Substitutions in a nanobody against a PTS sugar transporter subunit

How does a protein hold on to a surface that is both oily and acidic? Isoleucines and tyrosines offer something to bury, but the glutamates and aspartates among them give up their water reluctantly unless a polar partner replaces it. That is the problem posed by this site on the PTS sugar transporter subunit IIBC from Eubacteriales.

The target sequence, which may be one domain of the protein: MNNIVVICEDINCGNKLQESAKEFNYNIEFEIQNEDTIINEISEKDIKDASAVLFVINKGIEEVNEIERFIDVEYYEVEPCIALENPKQVISEIIADLN

The starting binder, a nanobody of 126 residues: QVQLVESGGGLVQAGGSLRLSCAASGRTDNIDLMGWYRQAPGKQRELVAAIFSNGTTVYGDFVKGRFTISRGNAKNTVYLQMNSLSVEDTAVYYCAARVRTVRPSGRIVSWRERYWGQGTQVTVSS

This is the structural model for those sequences.
Amino acid sequence: MNNIVVICEDINCGNKLQESAKEFNYNIEFEIQNEDTIINEISEKDIKDASAVLFVINKGIEEVNEIERFIDVEYYEVEPCIALENPKQVISEIIADLN
Amino acid sequence: QVQLVESGGGLVQAGGSLRLSCAASGRTDNIDLMGWYRQAPGKQRELVAAIFSNGTTVYGDFVKGRFTISRGNAKNTVYLQMNSLSVEDTAVYYCAARVRTVRPSGRIVSWRERYWGQGTQVTVSS
Repeated sequence: MNNIVVICEDINCGNKLQESAKEFNYNIEFEIQNEDTIINEISEKDIKDASAVLFVINKGIEEVNEIERFIDVEYYEVEPCIALENPKQVISEIIADLN
Repeated sequence: QVQLVESGGGLVQAGGSLRLSCAASGRTDNIDLMGWYRQAPGKQRELVAAIFSNGTTVYGDFVKGRFTISRGNAKNTVYLQMNSLSVEDTAVYYCAARVRTVRPSGRIVSWRERYWGQGTQVTVSS
């Protein structure tokens, strides 16, 4: 079905978005980047196959670890505080934009 | 609206070099990434090189080391220096730019709008 790949700095953001996406029949696979660490690294294949890619980060996109995986994809960016406050709204806006 | 114009393509002998250039015009203040893609007949378009506004570069796995992307003194021009060319490098080379758009709600930024040049032919003869 439809998958959204999320790159986040905090597991709580990933979990809230994943829970919220279920209401829209979307699955979320997320990885966590903390400084120089990547947890649950998502493969380039899964990134290319995703319906959307969302960065939930405070840093600039060019500072994302292993950014070359994403150079060929279209993606979205949201600040972590916004995603934590309004996760359903963030997912809803992305899905509407994909149309 | 962004328009991209490539130049510098042509015919070159194997082992030779070419320098491609791409000039962007229009609403260029929202471009965060410019780069080069290529497409040989019957093949999929593939990344050659890209450069972020802060100077960070990314190269396709198979072309890293032979090609160098750079930004010109004019802020909206990028170059691709191609050295040690081989017949397998024969393709149409396209300039591309990715545009950052803040969505109407102000919550989400998207990089969904990508602009392409018309392409410049590079032909490498043996």

All structures and binding outcomes here are computed predictions, not measurements. Residues are numbered sequentially along each chain, without an antibody numbering scheme, and CDR1, CDR2 and CDR3 are the nanobody's variable loops. Each mutant is made from the best binder so far, called the baseline, and compared with it.

1. The first mutant changes valine 109 to asparagine in CDR3, where the valine's backbone hydrogen-bonds to that of target Glu77. Once this is done, the binder is predicted to grip about as tightly as the baseline, which stays. Asn109 keeps the bond, although binder Arg112 and Arg114 shed some contacts. A link made through the main chain probably depends little on the side chain.

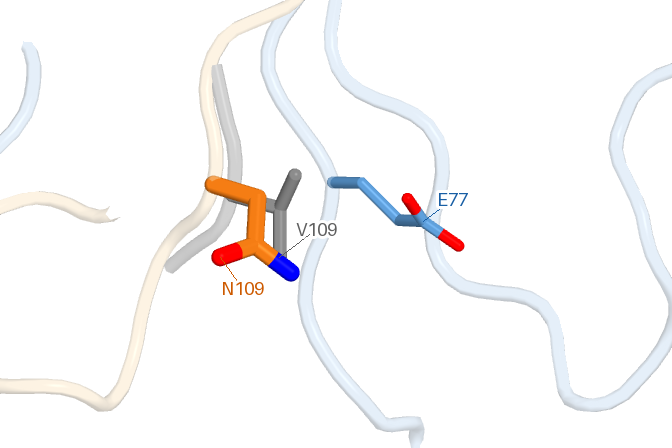
Valine 109 to asparagine beside target Glu77, with the old side chain in gray, the new one in orange and the target in blue. These views use one predicted model apiece and draw its polar contacts as dashes; the description keeps to bonds found in a majority of the models.

2. Serine 105 to glutamate replaces a CDR3 residue that hydrogen-bonds to target Glu93. The mutant is expected to match the baseline as a binder, and is set aside. Glu105 finds no lasting partner, and binder Arg107 leaves target Ile82. The serine's bond seems to be worth little, perhaps because water can do the same job.

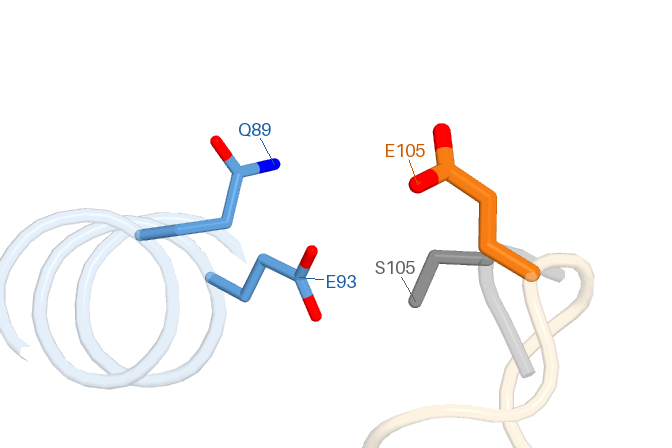
Serine 105 to glutamate, with target Gln89 and Glu93.

3. Arginine 107 to phenylalanine comes with arginine 112 to lysine, both in CDR3. Arg107 lies against target Ile82 and Gln89, while Arg112 forms salt bridges with target Glu74 and Asp97 and hydrogen bonds with Tyr76 and the Asp97 backbone. With both in place, the modelled binder performs like the baseline, and neither is kept. Phe107 covers the same residues as the arginine. Lys112 retains only the Asp97 bridge and packing against Glu74, and binder Leu47 loses touch with target Ile71. Bulk at 107 and a positive charge at 112 may be enough.

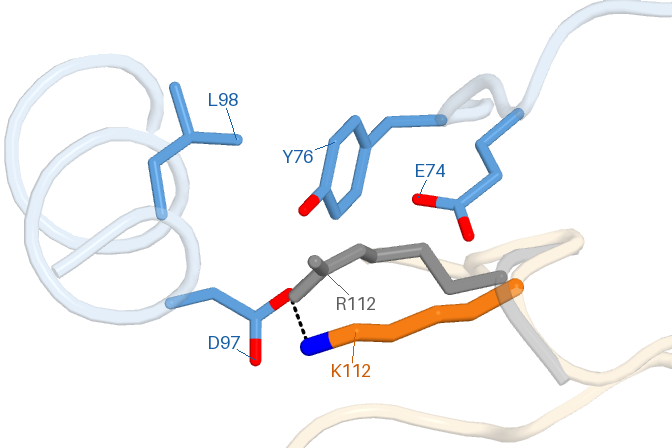
Arginine 112 to lysine, with target Glu74, Tyr76, Asp97 and Leu98.

4. This mutant combines aspartate 32 to serine in CDR1 with phenylalanine 52 to lysine in CDR2. Asp32 grazes target Ile61 and Tyr75, and Phe52 rests on target Glu62, Ile67 and Ile71. The predicted consequence for complex formation is a loss, so the baseline stands. No reliable bound arrangement emerges, which leaves no contacts to explain the result, and this pair alone cannot show which substitution is responsible.

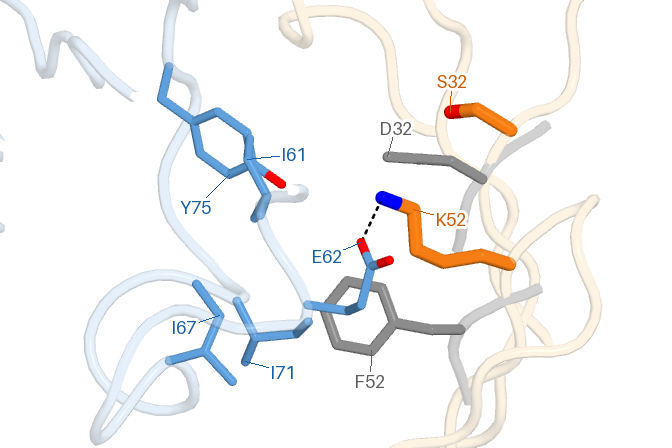
Aspartate 32 to serine and phenylalanine 52 to lysine, with target Ile61, Glu62, Ile67, Ile71 and Tyr75.

5. Tryptophan 111 to phenylalanine alters a CDR3 residue that leans on target Tyr75 and pairs with its backbone. This binder is computed to bind more tightly, and it becomes the baseline. Phe111 preserves both interactions and also presses against target Glu77. The smaller ring probably fits more comfortably along the target's strand.

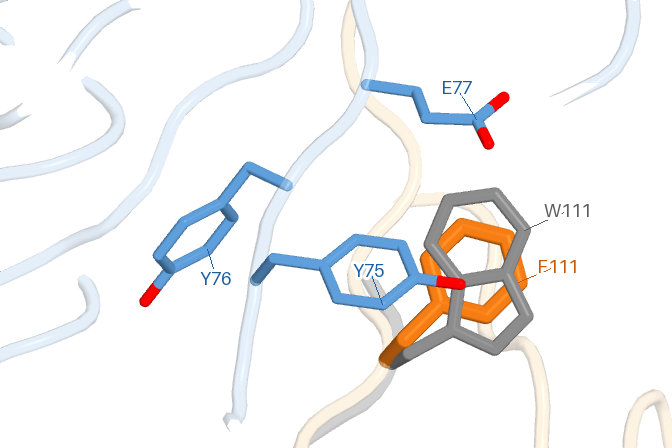
Tryptophan 111 to phenylalanine, with target Tyr75, Tyr76 and Glu77.

6. Phenylalanine 52 to histidine puts a polar ring where the old one meets target Glu62, Ile67 and Ile71. Predicted affinity is maintained, and Phe52 stays. His52 reaches only Ile71, and binder Arg114 loses its bond to that residue's backbone. New contacts elsewhere may compensate: binder Leu47 meets target Asp72, binder Thr56 meets Ile71, and the backbone of binder Ser105 bonds to target Glu93.

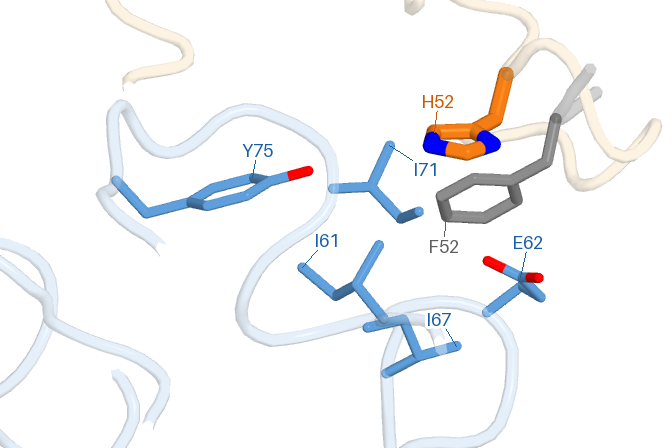
Phenylalanine 52 to histidine, with target Ile61, Glu62, Ile67, Ile71 and Tyr75.

7. Phenylalanine 52 to lysine now appears alone, taking the ring off the same patch around target Ile67 and Ile71. After this substitution, the binder is expected to hold on about as firmly as the baseline, which is retained. Lys52 merely brushes target Tyr75. Binder Asn54 leaves target Glu62, and binder Arg98 and Arg114 release the Ile71 backbone, but Arg114 gains a salt bridge to target Asp72 and binder Arg112 reaches target Leu98. The interface seems able to adjust, so lysine alone may not account for mutant 4, which also had Ser32 and Trp111.

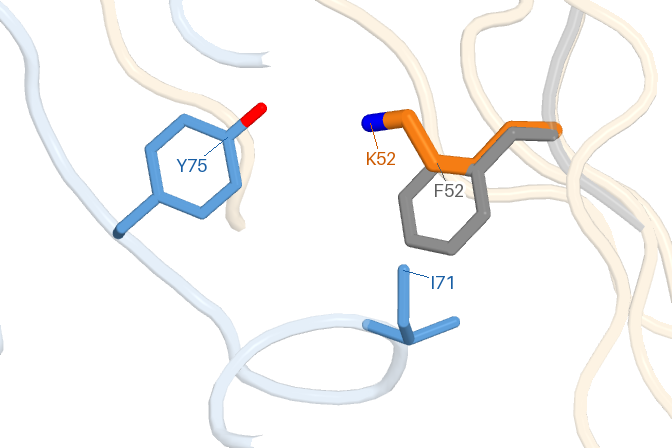
Phenylalanine 52 to lysine near target Ile71 and Tyr75, with the old binder laid onto the new pose.

8. Serine 110 to lysine is paired with phenylalanine 111 to tyrosine. Ser110 sits against target Tyr76, while Phe111 touches target Tyr75 and Glu77 and bonds to the Tyr75 backbone. If both go ahead, the baseline is predicted to be by far the better binder, so they are dropped. Lys110 now pairs with the Glu77 backbone, Tyr111 touches only Tyr76, and binder Arg112 loses its hold on Tyr76 and the backbone of target Asp97. This suggests that CDR3 slips out of register along the target strand, though neither substitution can be singled out.

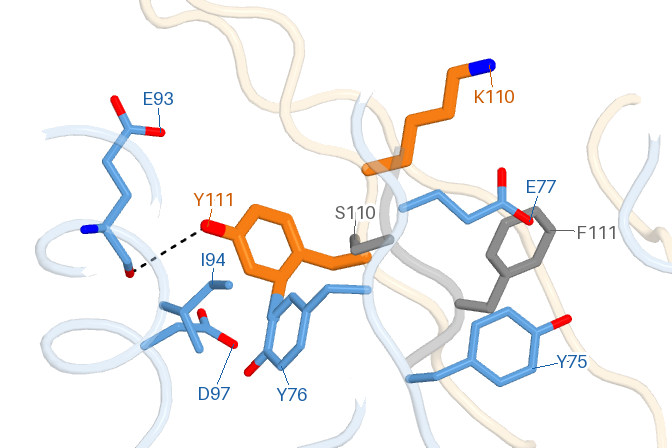
Serine 110 to lysine and phenylalanine 111 to tyrosine near target Tyr75, Tyr76, Glu77 and Asp97, with the old binder laid onto the new pose.

9. Valine 109 to glutamate places an acid on the residue whose backbone pairs with target Glu77. With it in place, the binder matches the baseline in predicted binding, and valine stays. The backbone bond survives even though the two negative charges lie close. As with asparagine, the main chain appears to be what counts here.

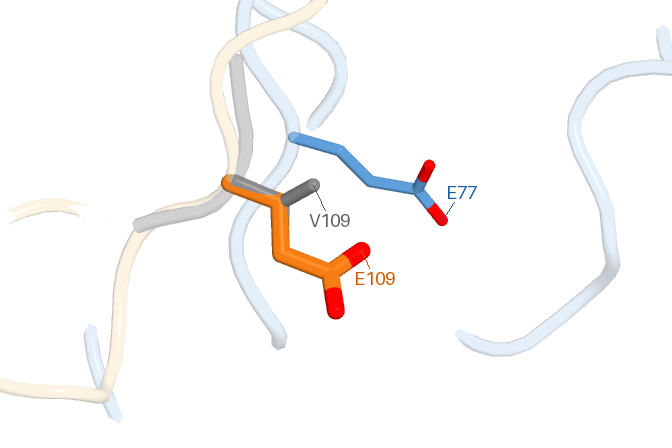
Valine 109 to glutamate, with target Glu77.

10. Phenylalanine 52 to leucine accompanies arginine 114 to tyrosine in CDR3. Phe52 covers target Glu62, Ile67 and Ile71, and Arg114 hydrogen-bonds to the Ile71 backbone. The pair makes no clear difference to computed complex formation and is not carried forward. Leu52 keeps only the Ile71 contact, while Tyr114 skims target Ile71, Asp72 and Glu74. Neither the ring at 52 nor the bond from 114 looks essential.

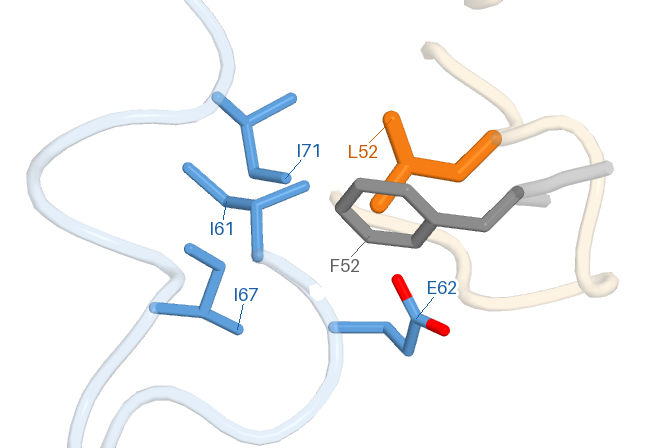
Phenylalanine 52 to leucine, with target Ile61, Glu62, Ile67 and Ile71.

11. Arginine 103 to serine shortens a CDR3 side chain that forms a salt bridge with target Asp97. This mutant is predicted to bind more tightly, so Ser103 joins Phe111 in the baseline. The bridge is gone and the serine only grazes target Glu93, so the contacts do not explain the gain. Possibly the bridge never repaid the cost of immobilizing a long, well-hydrated side chain.

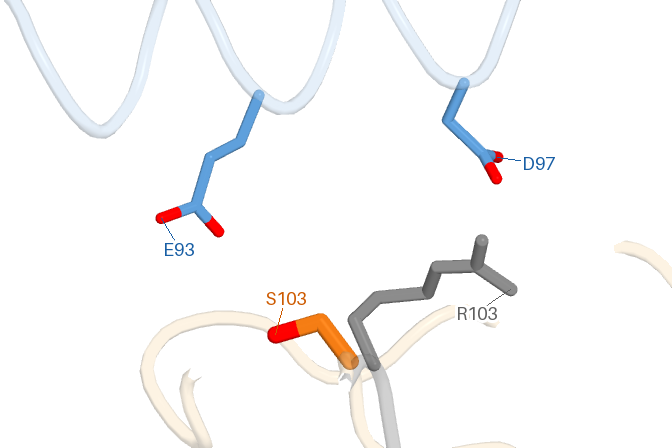
Arginine 103 to serine, with target Glu93 and Asp97.

12. Arginine 107 to glycine removes a side chain that lies along target Ile82 and Gln89 and, in this baseline, forms a salt bridge with target Glu93. Predicted affinity decreases, and the arginine stays. Gly107 makes only glancing contact with target Glu77, Val78 and Ile82, and binder Ile108 comes away from target Ile94. Since phenylalanine is tolerated in mutant 3, lost bulk or a floppier loop is a likelier cause than lost charge.

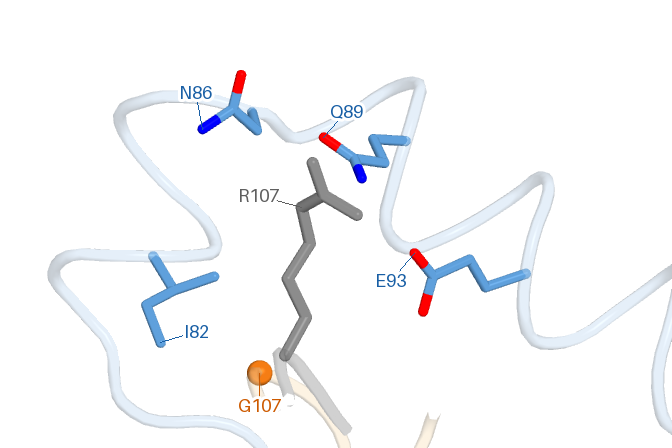
Arginine 107 to glycine, with target Ile82, Asn86, Gln89 and Glu93.

13. Valine 58 to leucine lengthens a CDR2 side chain that touches target Ile71. Once it is made, the modelled grip is about as tight as before, and the baseline is unchanged. Leu58 reaches target Ile67 as well as Ile71, but the added contact apparently buries too little to matter.

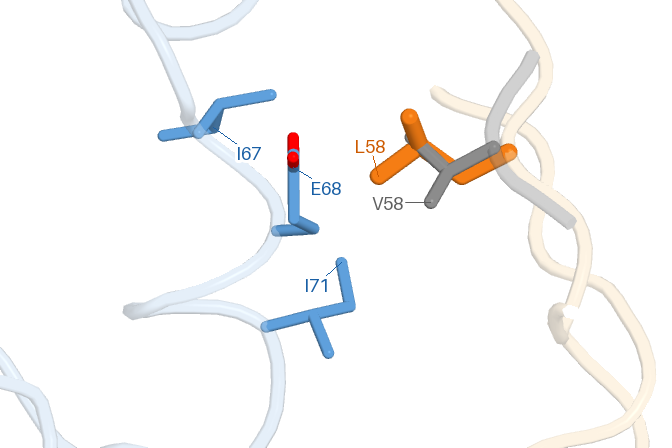
Valine 58 to leucine, with target Ile67, Glu68 and Ile71.

14. Arginine 98 to tyrosine replaces a CDR3 residue that lies against target Tyr75 and hydrogen-bonds to both Tyr75 and the backbone of target Ile71. The baseline is expected to be the better binder and is kept. Tyr98 scarcely reaches target Ile71 and Asp72, and binder Val58 loses Ile71. A rigid ring probably cannot reproduce the reach and hydrogen bonding of arginine's guanidinium group.

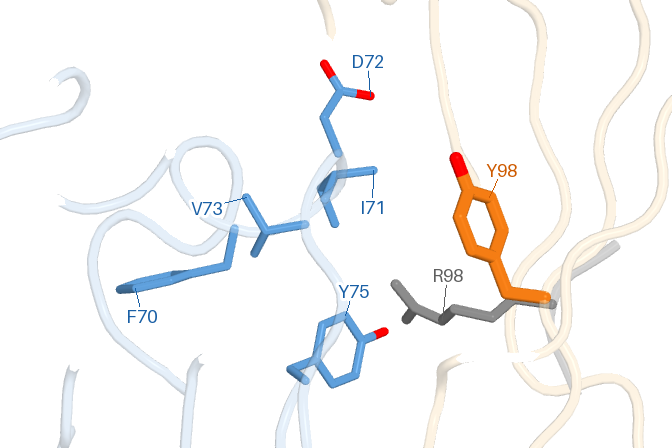
Arginine 98 to tyrosine, with target Phe70, Ile71, Asp72, Val73 and Tyr75.

15. Asparagine 54 to serine trims a CDR2 residue that touches target Glu62 and hydrogen-bonds to it. With serine in place, the binder is predicted to equal the baseline, so Asn54 remains. Ser54 keeps the contact without the bond, which suggests that the bond offers the glutamate little advantage over water.

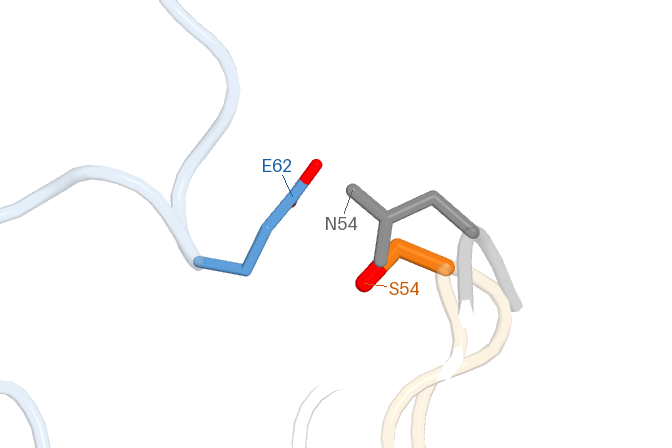
Asparagine 54 to serine, with target Glu62.

16. Aspartate 32 to histidine comes with serine 53 to threonine in CDR2. Asp32 only brushes target Tyr75, and Ser53 has no consistent target contact. The predicted consequence for complex formation is a large gain, and both enter the baseline. His32 settles against target Ile61 and Tyr75 and hydrogen-bonds to the tyrosine, while binder Phe111 gains contact with target Ile61 and Tyr76. Thr53 still has no partner. Replacing an acid with a ring that can both pack and bond plausibly suits this oily patch on an acidic target, but no mutant separates the two substitutions, so the gain belongs to the pair.

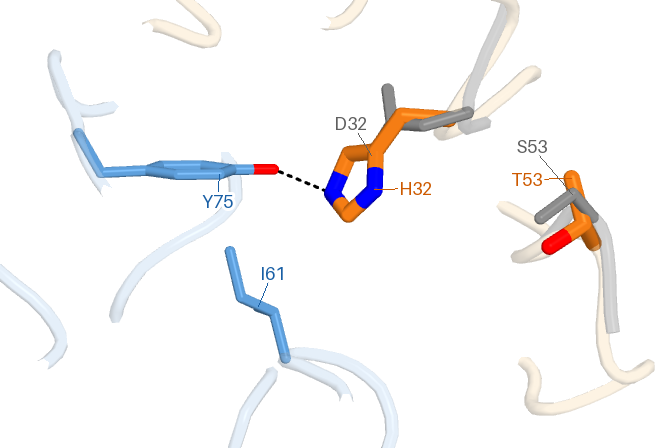
Aspartate 32 to histidine and serine 53 to threonine, with target Ile61 and Tyr75.

Mutant 16 is the best design overall, carrying His32, Thr53, Ser103 and Phe111. It is predicted to bind far better than the starting nanobody, and its interface is modelled with confidence.

Its sequence: QVQLVESGGGLVQAGGSLRLSCAASGRTDNIHLMGWYRQAPGKQRELVAAIFTNGTTVYGDFVKGRFTISRGNAKNTVYLQMNSLSVEDTAVYYCAARVRTVSPSGRIVSFRERYWGQGTQVTVSS

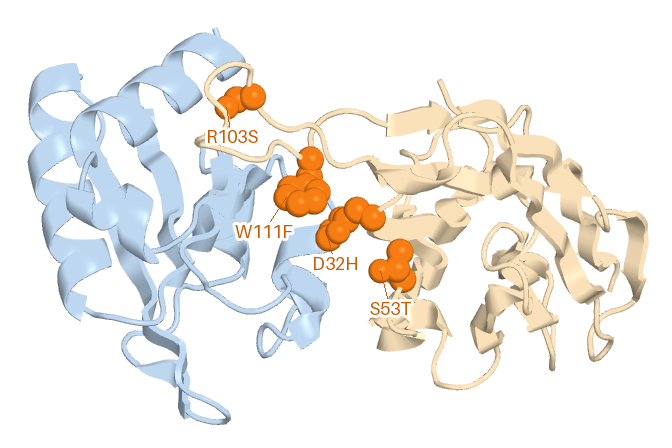
The final complex, with the target in pale blue, the binder in pale orange and the side chains that differ from the start as orange spheres.

What does this target want from a binder? The predictions favor a CDR3 that runs along the target strand, with the backbones of binder residues 109 and 111 paired to target Glu77 and Tyr75. Position 109 accepts varied side chains, while 111 does better with phenylalanine than tryptophan. Around target Tyr75 and Ile61, they favor residues that both pack and hydrogen-bond: binder Arg98, and His32 as tested together with Thr53. Further along CDR3, they favor serine over arginine at 103 and a bulky side chain at 107. A positive residue at 112 bridges to target Asp97, and either arginine or lysine appears to serve.

Binder Ile108 lies against target Tyr76, Val90 and Ile94, binder Leu33 and Leu47 cover target Ile71, and binder Tyr37 bonds to target Asp72, though no mutant tests these positions. Binder positions 52, 54, 58, 105 and 114 can absorb substitutions with little predicted effect.

The predictions argue against glycine at 107, tyrosine at 98, serine at 32 combined with lysine at 52, and especially lysine at 110 combined with tyrosine at 111. Although the site is acidic, they reward a close fit along its strand more consistently than positive charge on the binder.